User: The target is a YozE family protein from Mesorhizobium, possibly one domain of a longer protein, and the binder is an antibody Fv with a heavy and a light chain.
Target: MTFNEFITSRRVVDNPYGDFIKQAQGDQCFPAIENWEQIVEYIRDRRLRRGATAAALTVWRHYLSKTRLN
Starting heavy and light chains: VH: QVQLVQSGAEVKKTGSSVKVSCKASGYSGLPPQFHWVRQAPGQALEWMGHFFTRSGNAKYNDKFKGRVTLTVDRSMSTAYMELSSLRSEDTAMYYCKTDSQSRLYWGQGTMVTVSS VL: DIVMTQSPDSLAVSLGERATINCKSSQSLYASSGGKSFITWYQQKPGQPPKLLIYWGSNRASGVPDRFSGSGSGTDFTLTISSLQAEDVAVYYCQNPGKYPLTFGQGTKVEIK

Folding the sequences together gives this model.
């Protein structure tokens, strides 16, 4: 399962985790993501607001837990 | 506004190499990645690979098996695609593509014609 | 590799009528939870680079008219033009944008009948 596939399956909840999902699902050119450094570059390029890195890290860790168990 | 300007058309012989440039302008820094996509006349689009600008890592379509090299010159804000051991079937329009601030940008294309 | 197969290869539609383009992937590009796919659709006119139409399976890109819509599930995806306009004459491509290698469909040429 790729990170992009994981993003498509996430429900947008009303919290920082969900804010990142909403950003990603609303991005018309969300990049193929293979590692954390690419998410950091994404956040910088999109000029996402303060707290976005922490939110994205929560999403990334959840993704990694799903791929390791499956 | 981001613009991608590619180098001019190339006419090459089989067995030689071509290096296409793609200069990004209107950007504060470099885009996070550059994609290269080609299209032979009357044919479908074909993804060649992409380059991640900060890490310097590239991902290639295995169809090209080491004939493609993607690089970036940060000081000139320019991405490069080099295709070696050219064949007649490499005759195509070559596009660079990037994303920035949730917008997709394409270069104008570079026609590469390969003849014996 | 994920093979993207479009049908038909060519389509002639009268002005104002519905045009339907199908795309089939060799592997699932649809997330059943949330009901989204990550298929991308492009429009390409002669002598121009491709233009983004649809992202995440069903979202219209900025500036794309609402007559364009994307849908689908599993391995089967559809681009629909609800009322064909003269400016919609182009080749349309579906794309796998997220599983390496990134792959395009062979294209569907849309013409006015």
């Amino acid at each position: 399962m790729t990170f992009n596939e994981f993003i498509t399956s996430r429900r947008v909840v009303d919290n920082p985790y969900g804010d990142f999902i909403k950003q990603a699902q609303g991005d018309q050119c969300f990049p193929a993501i293979e590692n954390w450094e690419q998410i950091v570059e994404y956040i910088r390029d999109r000029r996402l607001r303060r707290g976005a890195t922490a939110a994205a890290l929560t999403v990334w860790r959840h993704y990694l837990s799903k791929t390791r168990l499956n | 506004q981001v613009q991608l300007v590619q180098s001019g058309a190339e006419v090459k012989k089989t067995g030689s190499s071509v290096k296409v440039s793609c200069k990004a302008s209107g950007y504060s820094g470099l885009p996070p990645q550059f994609h290269w996509v080609r299209q032979a006349p009357g044919q479908a689009l074909e993804w060649m690979g992409h380059f991640f600008t900060r890490s310097g890592n590239a991902k290639y379509n295995d169809k090209f098996k080491g004939r493609v090299t993607l690089t970036v010159d940060r000081s000139m804000s320019t991405a490069y695609m080099e295709l070696s051991s050219l064949r007649s079937e490499d005759t195509a329009m070559y596009y660079c593509k990037t994303d920035s601030q949730s917008r997709l940008y394409w270069g104008q294309g570079t026609m590469v014609t390969v003849s014996s | 590799d994920i093979v993207m197969t479009q049908s038909p290869d060519s389509l002639a539609v009268s002005l104002g009528e519905r045009a339907t383009i199908n795309c089939k992937s060799s592997q699932s590009l649809y997330a059943s939870s949330g009901g989204k796919s990550f298929i991308t659709w492009y429009q390409q006119k002669p002598g121009q680079p491709p233009k983004l139409l649809i992202y995440w399976g069903s979202n219209r890109a900025s500036g794309v008219p609402d007559r364009f819509s994307g849908s689908g599930s599993g391995t089967d995806f559809t681009l629909t033009i609800s009322s064909l306009q003269a400016e919609d004459v182009a080749v349309y491509y579906c794309q796998n944008p997220g599983k390496y290698p990134l792959t395009f469909g062979q294209g569907t040429k849309v013409e006015i009948k």
Where on the target does the antibody sit, and what does it meet there?

Model: It sits on a surface built from helices and the loops beside them. One part holds Glu37, Glu41, Arg44, Asp45 and Arg46 of the target, mostly facing the heavy chain. Another holds Asn4, Glu5, Ile7, Thr8, Ala24 and Gln25, facing the light chain, with the loop from Asp27 to Glu34 in between. So the site mixes charged patches with smaller greasy ones. The structures are computed models, and every effect reported here rests on how a structure prediction model scores the interface, not on a measurement. Residues are numbered sequentially along each chain.

User: Take a mutant with two replacements: heavy-chain S100Q in CDR-H3 and light-chain W56V in CDR-L2. How does it compare with the starting design?

Model: It is computed to be unfavorable, so the starting design remains the incumbent. Light-chain Trp56 packs against the target's Asn4, Ile7, Thr8, Ala24, Gln25 and Phe30, and its side chain hydrogen-bonds to the backbone of Ala24 and Asp27. Valine is smaller and cannot form those hydrogen bonds, which probably hurts. Heavy-chain Ser100 only grazes Asp45 and Arg46. The mutant's interface is not modelled reliably, so its new contacts can't be read, nor the two effects separated.

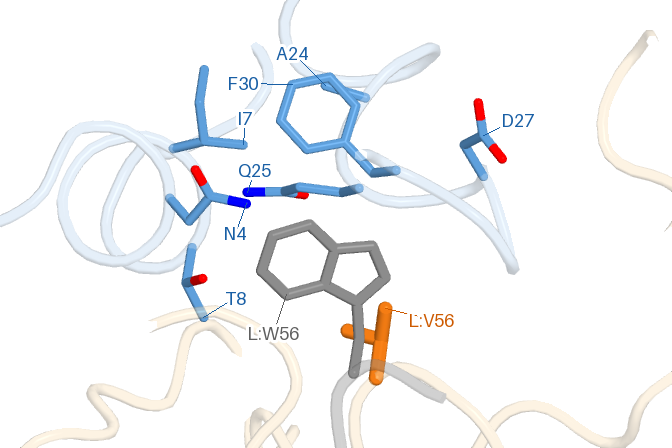
Light-chain W56V, with the old side chain in gray, the new one in orange and target residues including Ile7, Ala24 and Phe30 in blue. Throughout, dashed lines are the polar contacts of just the one model drawn; some don't hold up in repeat predictions, and the text doesn't count them.

User: Next, heavy-chain P32I in CDR-H1 together with light-chain G98V in CDR-L3?

Model: This pair is predicted to boost binding, and the mutant becomes the incumbent. Heavy-chain Pro32 packs only on the target's Asp45, while Ile32 also reaches Glu41 and Tyr42. Light-chain Gly98 has only slight contact with Thr2 and Ala32; Val98 packs on Asn4. Nearby, heavy-chain Phe52 gains Pro31 and Glu41, and Ser55 gains a hydrogen bond to Glu41, though light-chain Trp56 gives up Ala24. The larger greasy side chains likely cover more of the target, but the gain belongs to the pair.

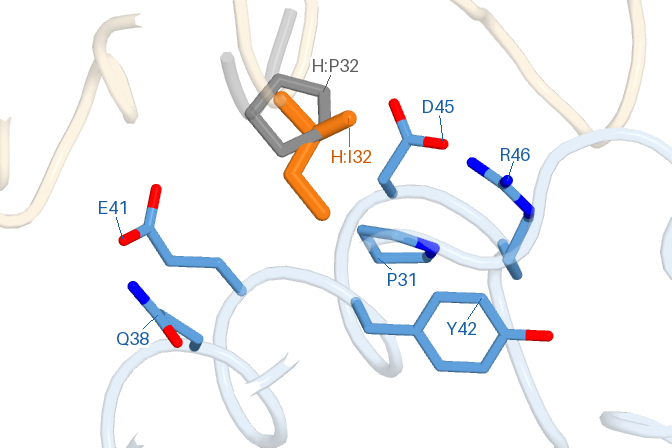
Heavy-chain P32I beside the target's Glu41, Tyr42 and Asp45.

User: On that incumbent, what does heavy-chain Q101S in CDR-H3 do by itself?

Model: The replacement is predicted to diminish binding, and the incumbent stays. The backbone at Gln101 hydrogen-bonds to the target's Asp45; with serine, only a light touch on Asp45 is left. Light-chain Trp56 also loses its hydrogen bonds to the backbone of Ala24 and Asp27, and heavy-chain Phe52 trades Glu41 for Ala32. Light-chain Ser33 and Val98 pick up contacts with Ser9 and Glu5. The lost hydrogen bonds may outweigh these gains.

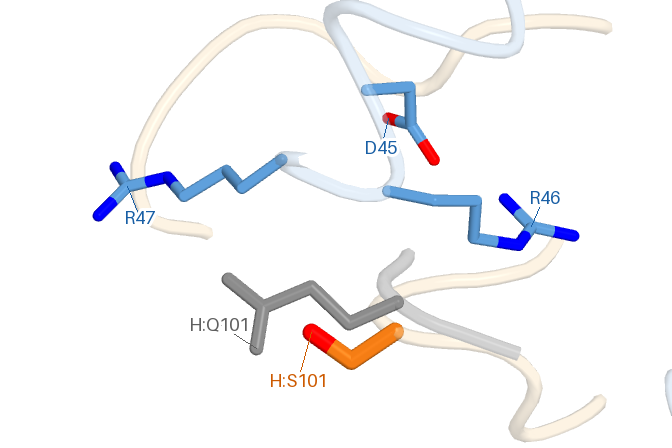
Heavy-chain Q101S near the target's Asp45, Arg46 and Arg47.

User: And heavy-chain D99I in CDR-H3 with light-chain A31Y in CDR-L1?

Model: Binding is predicted to diminish sharply, so neither replacement is kept. Heavy-chain Asp99 forms a salt bridge with the target's Arg46 and packs on Cys29, despite lying close to the like-charged Asp45. Isoleucine has no charge to pair with Arg46, a likely part of the cost. Light-chain Ala31 is a small residue packed on Ser9, and tyrosine is far bulkier. The model settles on no dependable interface, so the shares stay unknown.

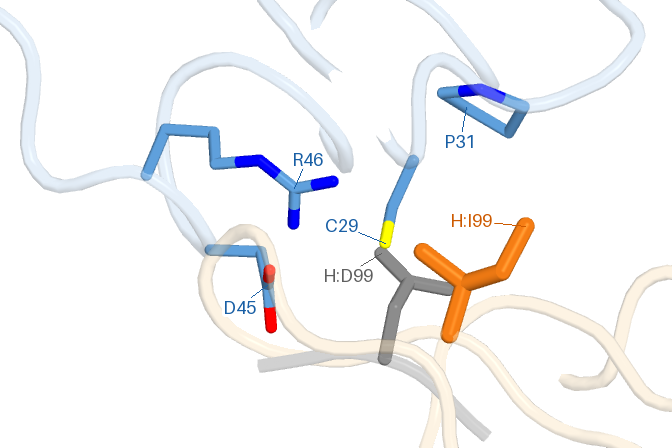
Heavy-chain D99I near the target's Cys29, Asp45 and Arg46.

User: What about heavy-chain F52L in CDR-H2 combined with D99K in CDR-H3 of the same chain?

Model: The combination is computed to be strongly unfavorable, and the incumbent is unchanged. Phe52 packs on the target's Pro31, Gln38 and Glu41, and Asp99 holds its salt bridge to Arg46. Lysine reverses the charge at 99, so it would be expected to repel Arg46 rather than pair with it. Leucine is also smaller than phenylalanine and not aromatic. With the mutant's pose uncertain, neither replacement can be blamed alone.

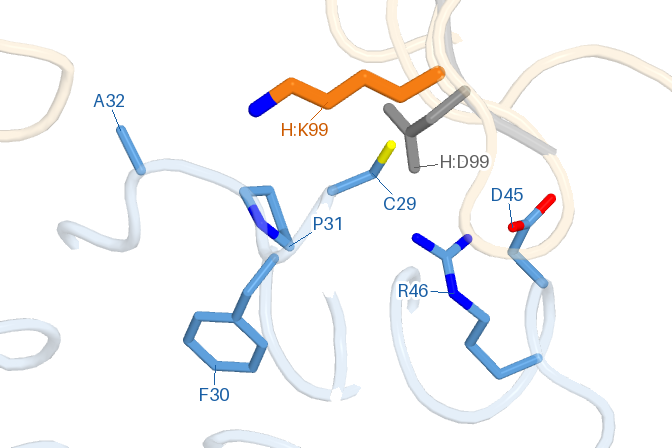
Heavy-chain D99K near the target's Cys29, Asp45 and Arg46.

User: Now heavy-chain R103A in CDR-H3 and light-chain A31P in CDR-L1?

Model: These two are predicted to diminish binding, so the incumbent holds. The edited positions don't explain it: heavy-chain Ala103 grazes the target's Gln28 and Cys29 just as Arg103 does, and light-chain Pro31 keeps Ser9 and adds Thr8. The losses lie elsewhere, where heavy-chain Phe52 leaves Pro31 and Glu41, and Asn57 drops a hydrogen bond to Asn35. Why these edits would cause that is unclear from the contacts.

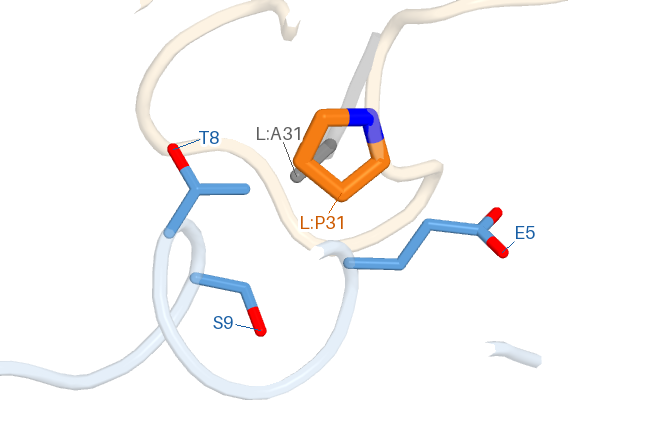
Light-chain A31P near the target's Glu5, Thr8 and Ser9.

User: Heavy-chain I32R in CDR-H1 with light-chain S33N in CDR-L1?

Model: A large drop in binding is predicted, and both replacements are dropped. Heavy-chain Arg32 touches the target's Pro31, Glu41 and Asp45 but loses Tyr42, and it comes close to Arg46, where like charges probably repel. Phe52 leaves Pro31 and Glu41, and the backbone of Arg54 loses its hydrogen bond to Glu41, while Ser100 gains one to Asp45. Light-chain Ser33 and its replacement, Asn33, both make only slight contact around Ser9.

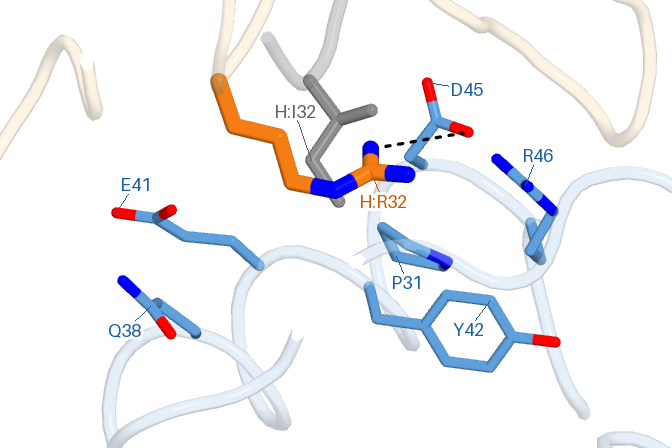
Heavy-chain I32R near the target's Glu41, Asp45 and Arg46.

User: How does a triple mutant fare, with heavy-chain T53K in CDR-H2 and light-chain W56S and A61H in CDR-L2?

Model: It is computed to be highly unfavorable, leaving the incumbent in place. Light-chain Trp56 packs on the target's Asn4, Ile7, Thr8, Gln25 and Phe30, and its side chain hydrogen-bonds to the backbone of Ala24, Gln25 and Asp27. Serine is far too small to fill that space, a probable contributor. Heavy-chain Thr53 and light-chain Ala61 merely skim Glu41 and Gln28. No trustworthy pose emerges for the mutant, so the three effects can't be divided.

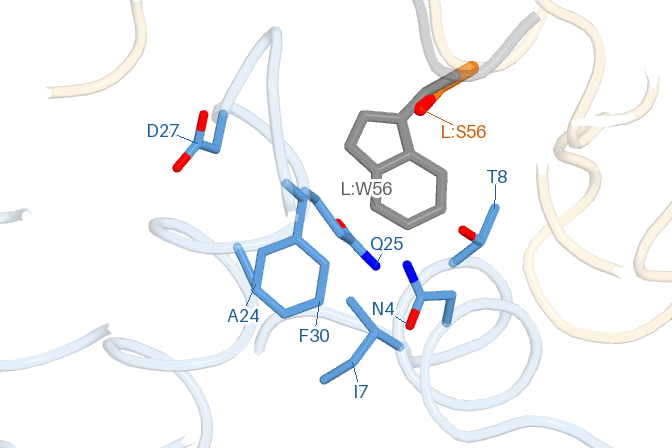
Light-chain W56S near the target's Ile7, Gln25 and Phe30.

User: And two heavy-chain replacements, T53R in CDR-H2 and D99W in CDR-H3?

Model: Together they are predicted to diminish binding severely, and the incumbent survives. Tryptophan at 99 has no negative charge, so it can't keep Asp99's salt bridge with the target's Arg46, which likely matters. Thr53 has only a faint contact with Glu41, and the model gives no reliable view of what Arg53 would do instead.

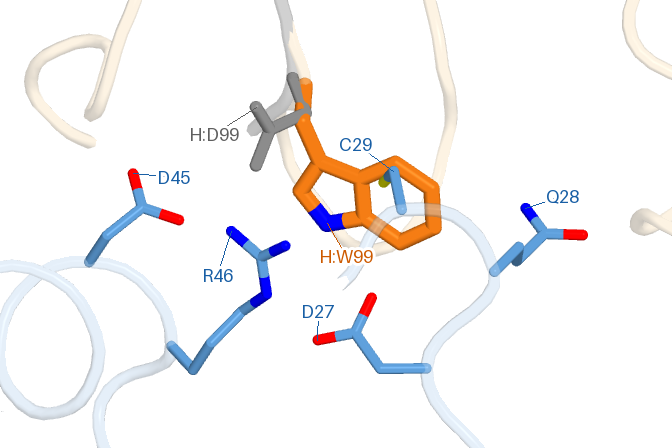
Heavy-chain D99W, laid onto the earlier design's pose, near the target's Cys29, Asp45 and Arg46.

User: Turning to the light chain, what do F38L in CDR-L1 and Y55E in the framework do?

Model: The pair is computed to be very unfavorable, so the incumbent keeps its place. Tyr55 packs on the target's Gly26, Asp27 and Gln28, and its side chain hydrogen-bonds to the backbone of Gly26. Glutamate would put a negative charge where Asp27 already carries one, a plausible source of trouble. Phe38 packs on Glu5 and Thr8, and leucine is smaller. The predicted complex is too uncertain to show which replacement costs more.

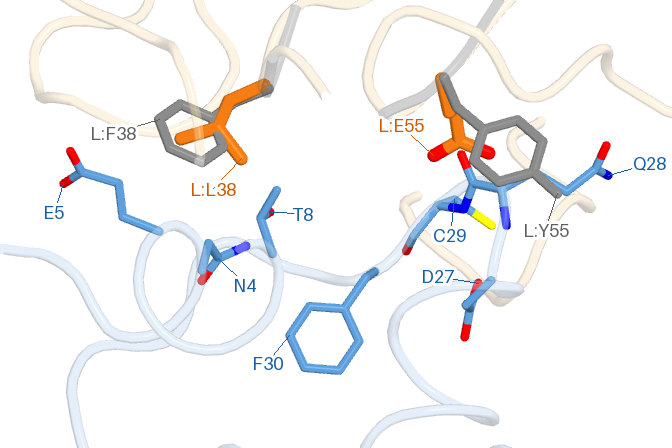
Light-chain Y55E and F38L, laid onto the earlier design's pose, near the target's Glu5, Thr8 and Asp27.

User: Heavy-chain I32P in CDR-H1 with Q101D in CDR-H3?

Model: Binding is predicted to diminish, and the incumbent stands. Pro32 keeps only the target's Asp45, losing Glu41 and Tyr42, probably because it is the smaller side chain. At 101, the backbone hydrogen bond to Asp45 gives way to slight touches on Asp45, Arg46 and Arg47. Phe52 also leaves Pro31, and Asn57 loses its hydrogen bonds to Asn35 and Gln38. Either replacement could be responsible.

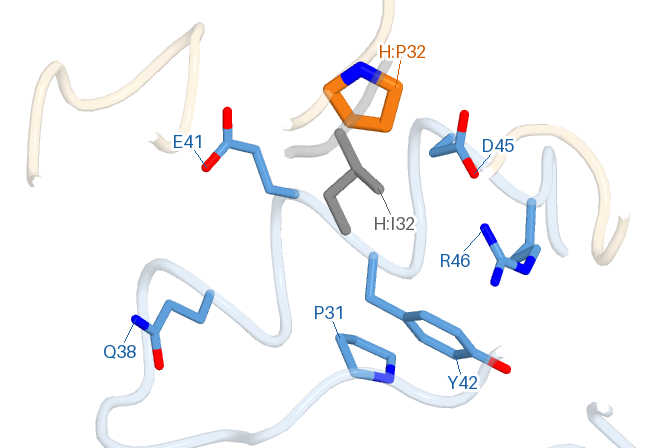
Heavy-chain I32P near the target's Glu41, Tyr42 and Asp45.

User: What does heavy-chain N57Q in CDR-H2 do as a single replacement?

Model: It is computed to be favorable, and the mutant is the new incumbent. Asn57 hydrogen-bonds to the target's Asn35 and Gln38. Gln57 keeps both bonds and also packs on Gln38. Glutamine has the same polar group on a longer side chain, which probably accounts for the added contact. As nothing else is replaced, the predicted gain belongs to this edit.

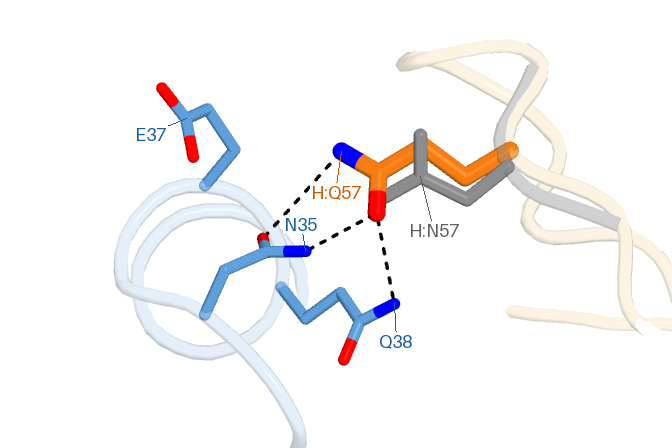
Heavy-chain N57Q near the target's Asn35, Glu37 and Gln38.

User: On the Gln57 incumbent, consider heavy-chain S100G in CDR-H3 with light-chain G34F in CDR-L1 and Y100W in CDR-L3?

Model: This mutant is predicted to bind far less well, so all three replacements are set aside. Light-chain Trp100 still packs on the target's Ala32 and Glu34 but loses the side-chain hydrogen bond to the backbone of Ala32. Phe34 gains packing on Ser9, Arg10 and Arg11, and heavy-chain Gly100 touches Asp45 and Arg46 as lightly as serine does. Elsewhere, Gln57 no longer packs on Gln38, and light-chain Trp56 loses its hydrogen bond to the backbone of Ala24. These changes don't fully explain so large a drop.

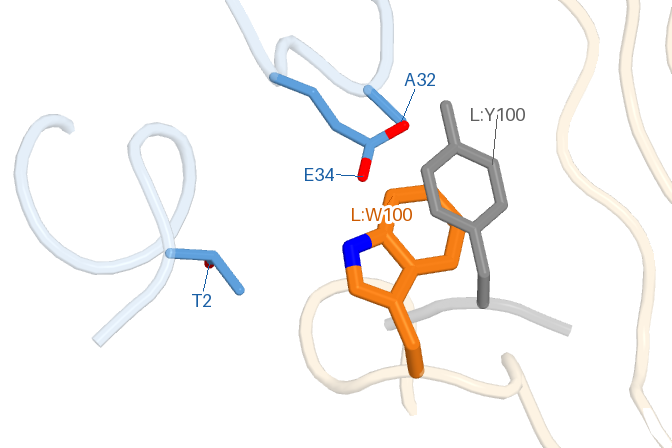
Light-chain Y100W near the target's Thr2, Ala32 and Glu34.

User: Heavy-chain I32L in CDR-H1 and light-chain F38A in CDR-L1?

Model: The two are computed to be favorable together, and both carry forward in a new incumbent. Heavy-chain Leu32 keeps Ile32's contacts with the target's Glu41, Tyr42 and Asp45 and adds Pro31. Light-chain Ala38 gives up packing on Glu5 and Thr8, keeping a light touch on Thr8. Around it, Trp56 regains Ala24, Asn59 hydrogen-bonds to the backbone of Gln25, and Lys99 packs on Thr2. Perhaps the smaller alanine lets its neighbors settle better, but the pair can't be split.

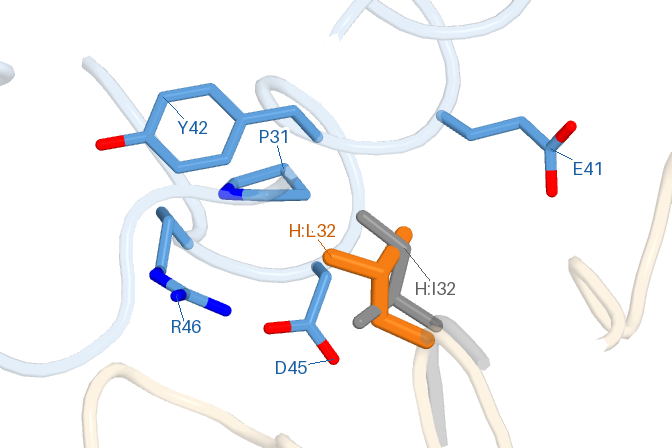
Heavy-chain I32L near the target's Pro31, Glu41 and Tyr42.

User: Heavy-chain S28T in CDR-H1, with Q101S in CDR-H3 now on this background?

Model: Predicted binding is essentially unchanged, and the incumbent is retained. Ser28 hydrogen-bonds to the target's Arg47, whereas Thr28 packs on it. Ser101 keeps the backbone hydrogen bond to Asp45 that it loses on the earlier background. That suggests the backbone contact matters more than the side chain at 101.

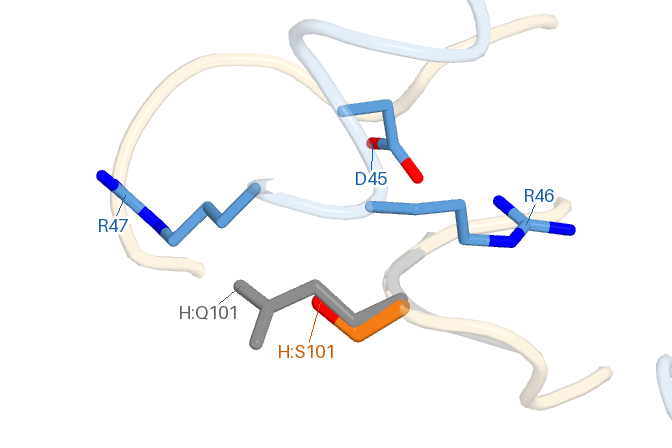
Heavy-chain Q101S near the target's Asp45, Arg46 and Arg47.

User: Now heavy-chain S102G in CDR-H3 with light-chain Y30S in CDR-L1 and P97T in CDR-L3?

Model: The trio is predicted to boost binding and becomes the incumbent. Heavy-chain Gly102 gives up Ser102's hydrogen bonds to the target's Asp27 and Arg46 but keeps the backbone one to Gln28. Light-chain Ser30 packs on Thr8, where Tyr30 has no steady contact, and Thr97 only skims Asn4 and Ala32. Light-chain Ala31 and Val98 gain backbone hydrogen bonds to Thr8 and Thr2, while Lys99 loses its salt bridge with Glu5. The new light-chain contacts may pay for the losses, though no single replacement can claim the gain.

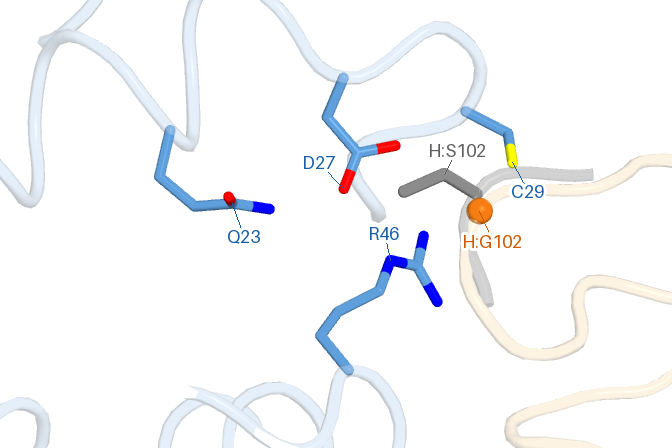
Heavy-chain S102G near the target's Asp27, Cys29 and Arg46.

User: Heavy-chain Q33W in CDR-H1, plus light-chain A31G in CDR-L1 and A61N in CDR-L2?

Model: This one is computed to be strongly unfavorable, and the incumbent is kept. Heavy-chain Trp33 packs on the target's Pro31, which Gln33 only brushes. Light-chain Gly31 keeps the backbone hydrogen bond to Thr8 but, lacking a side chain, loses packing on Glu5. Asn61 touches Gln28 as faintly as alanine does. Trp56 loses Asn4, yet Lys99 regains its salt bridge with Glu5. Such mixed changes don't account for the size of the drop.

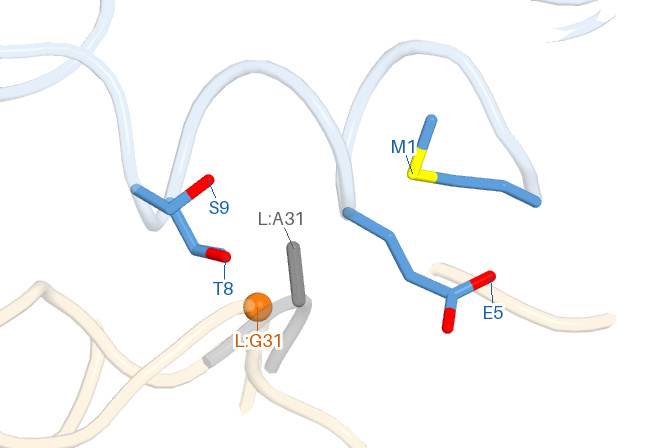
Light-chain A31G near the target's Glu5, Thr8 and Ser9.

User: And heavy-chain Q101D with G102S, both in CDR-H3?

Model: There is no real change in predicted binding, so the incumbent remains. Asp101 keeps the backbone hydrogen bond to the target's Asp45, and Ser102 keeps the one to Gln28. Ser102 also restores side-chain hydrogen bonds to Asp27 and Arg46, with no net benefit predicted for the pair. It seems the backbone contacts carry most of the value here.

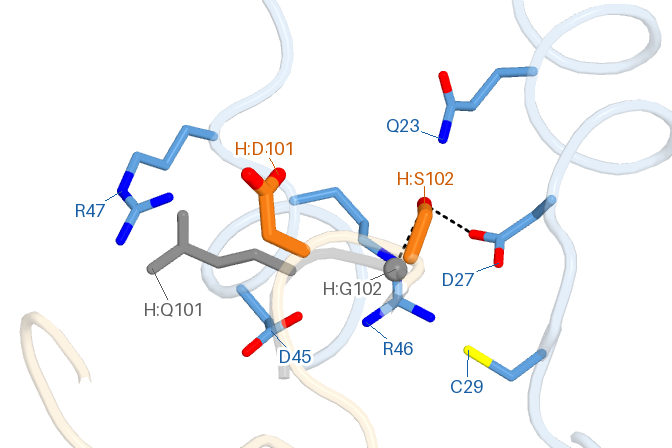
Heavy-chain G102S and Q101D near the target's Asp27, Asp45 and Arg46.

User: Which design is the overall best, and how does it differ from the start?

Model: It is the mutant that brings in Gly102, with heavy-chain P32L, N57Q and S102G and light-chain Y30S, F38A, P97T and G98V relative to the start. Its binding is predicted to be far better than the starting design's, and its interface is modelled with confidence.
Final heavy and light chains: VH: QVQLVQSGAEVKKTGSSVKVSCKASGYSGLPLQFHWVRQAPGQALEWMGHFFTRSGQAKYNDKFKGRVTLTVDRSMSTAYMELSSLRSEDTAMYYCKTDSQGRLYWGQGTMVTVSS VL: DIVMTQSPDSLAVSLGERATINCKSSQSLSASSGGKSAITWYQQKPGQPPKLLIYWGSNRASGVPDRFSGSGSGTDFTLTISSLQAEDVAVYYCQNTVKYPLTFGQGTKVEIK

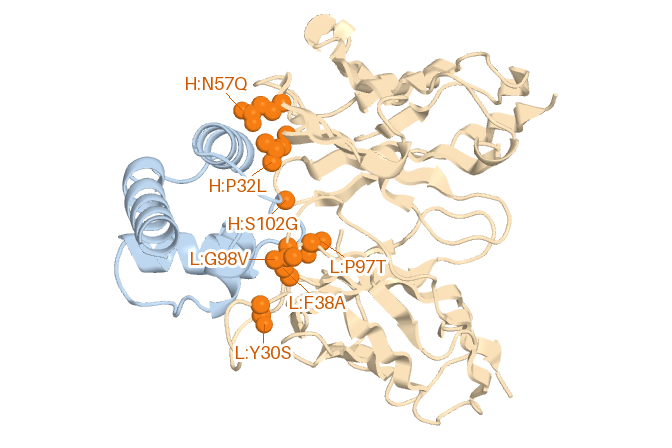
The whole final complex, with the target in pale blue, the binder in pale orange and the side chains that differ from the start as orange spheres.

User: What, then, does this target want from a binder?

Model: On the heavy chain, the predictions favor a mid-sized greasy side chain at 32, leucine or isoleucine, against the target's Glu41, Tyr42 and Asp45. Proline reaches less, and arginine comes close to Arg46. Position 57 favors glutamine, long enough to bond with Asn35 and Gln38 and pack on the latter; this is the clearest lesson, because the edit is tested alone. Position 99 favors a negative charge for Arg46: isoleucine, lysine and tryptophan all appear in sharply worse mutants, though always with a partner. Phe52 looks worth keeping for Pro31, Gln38 and Glu41, on thinner evidence. At 101 and 102, what seems to count is keeping the backbone hydrogen bonds to Asp45 and Gln28, as several side chains are tolerated when those persist.

On the light chain, position 56 favors a large aromatic that can also hydrogen-bond, since both valine and serine come with losses. Tyr55 and Tyr100 look similar in kind, each packing and bonding to the target's backbone, but each is tested only once and in company. Position 31 appears to suit alanine; tyrosine, proline and glycine all sit in weaker mutants. Valine at 98 and alanine at 38 arrive with predicted gains, so bulk at 38 seems unnecessary.

What to avoid is a positive charge near Arg46, the loss of Asp99's charge, and shrinking Trp56. Lysine or arginine at heavy-chain 53 also appears only in much weaker mutants, but its partners there may be to blame.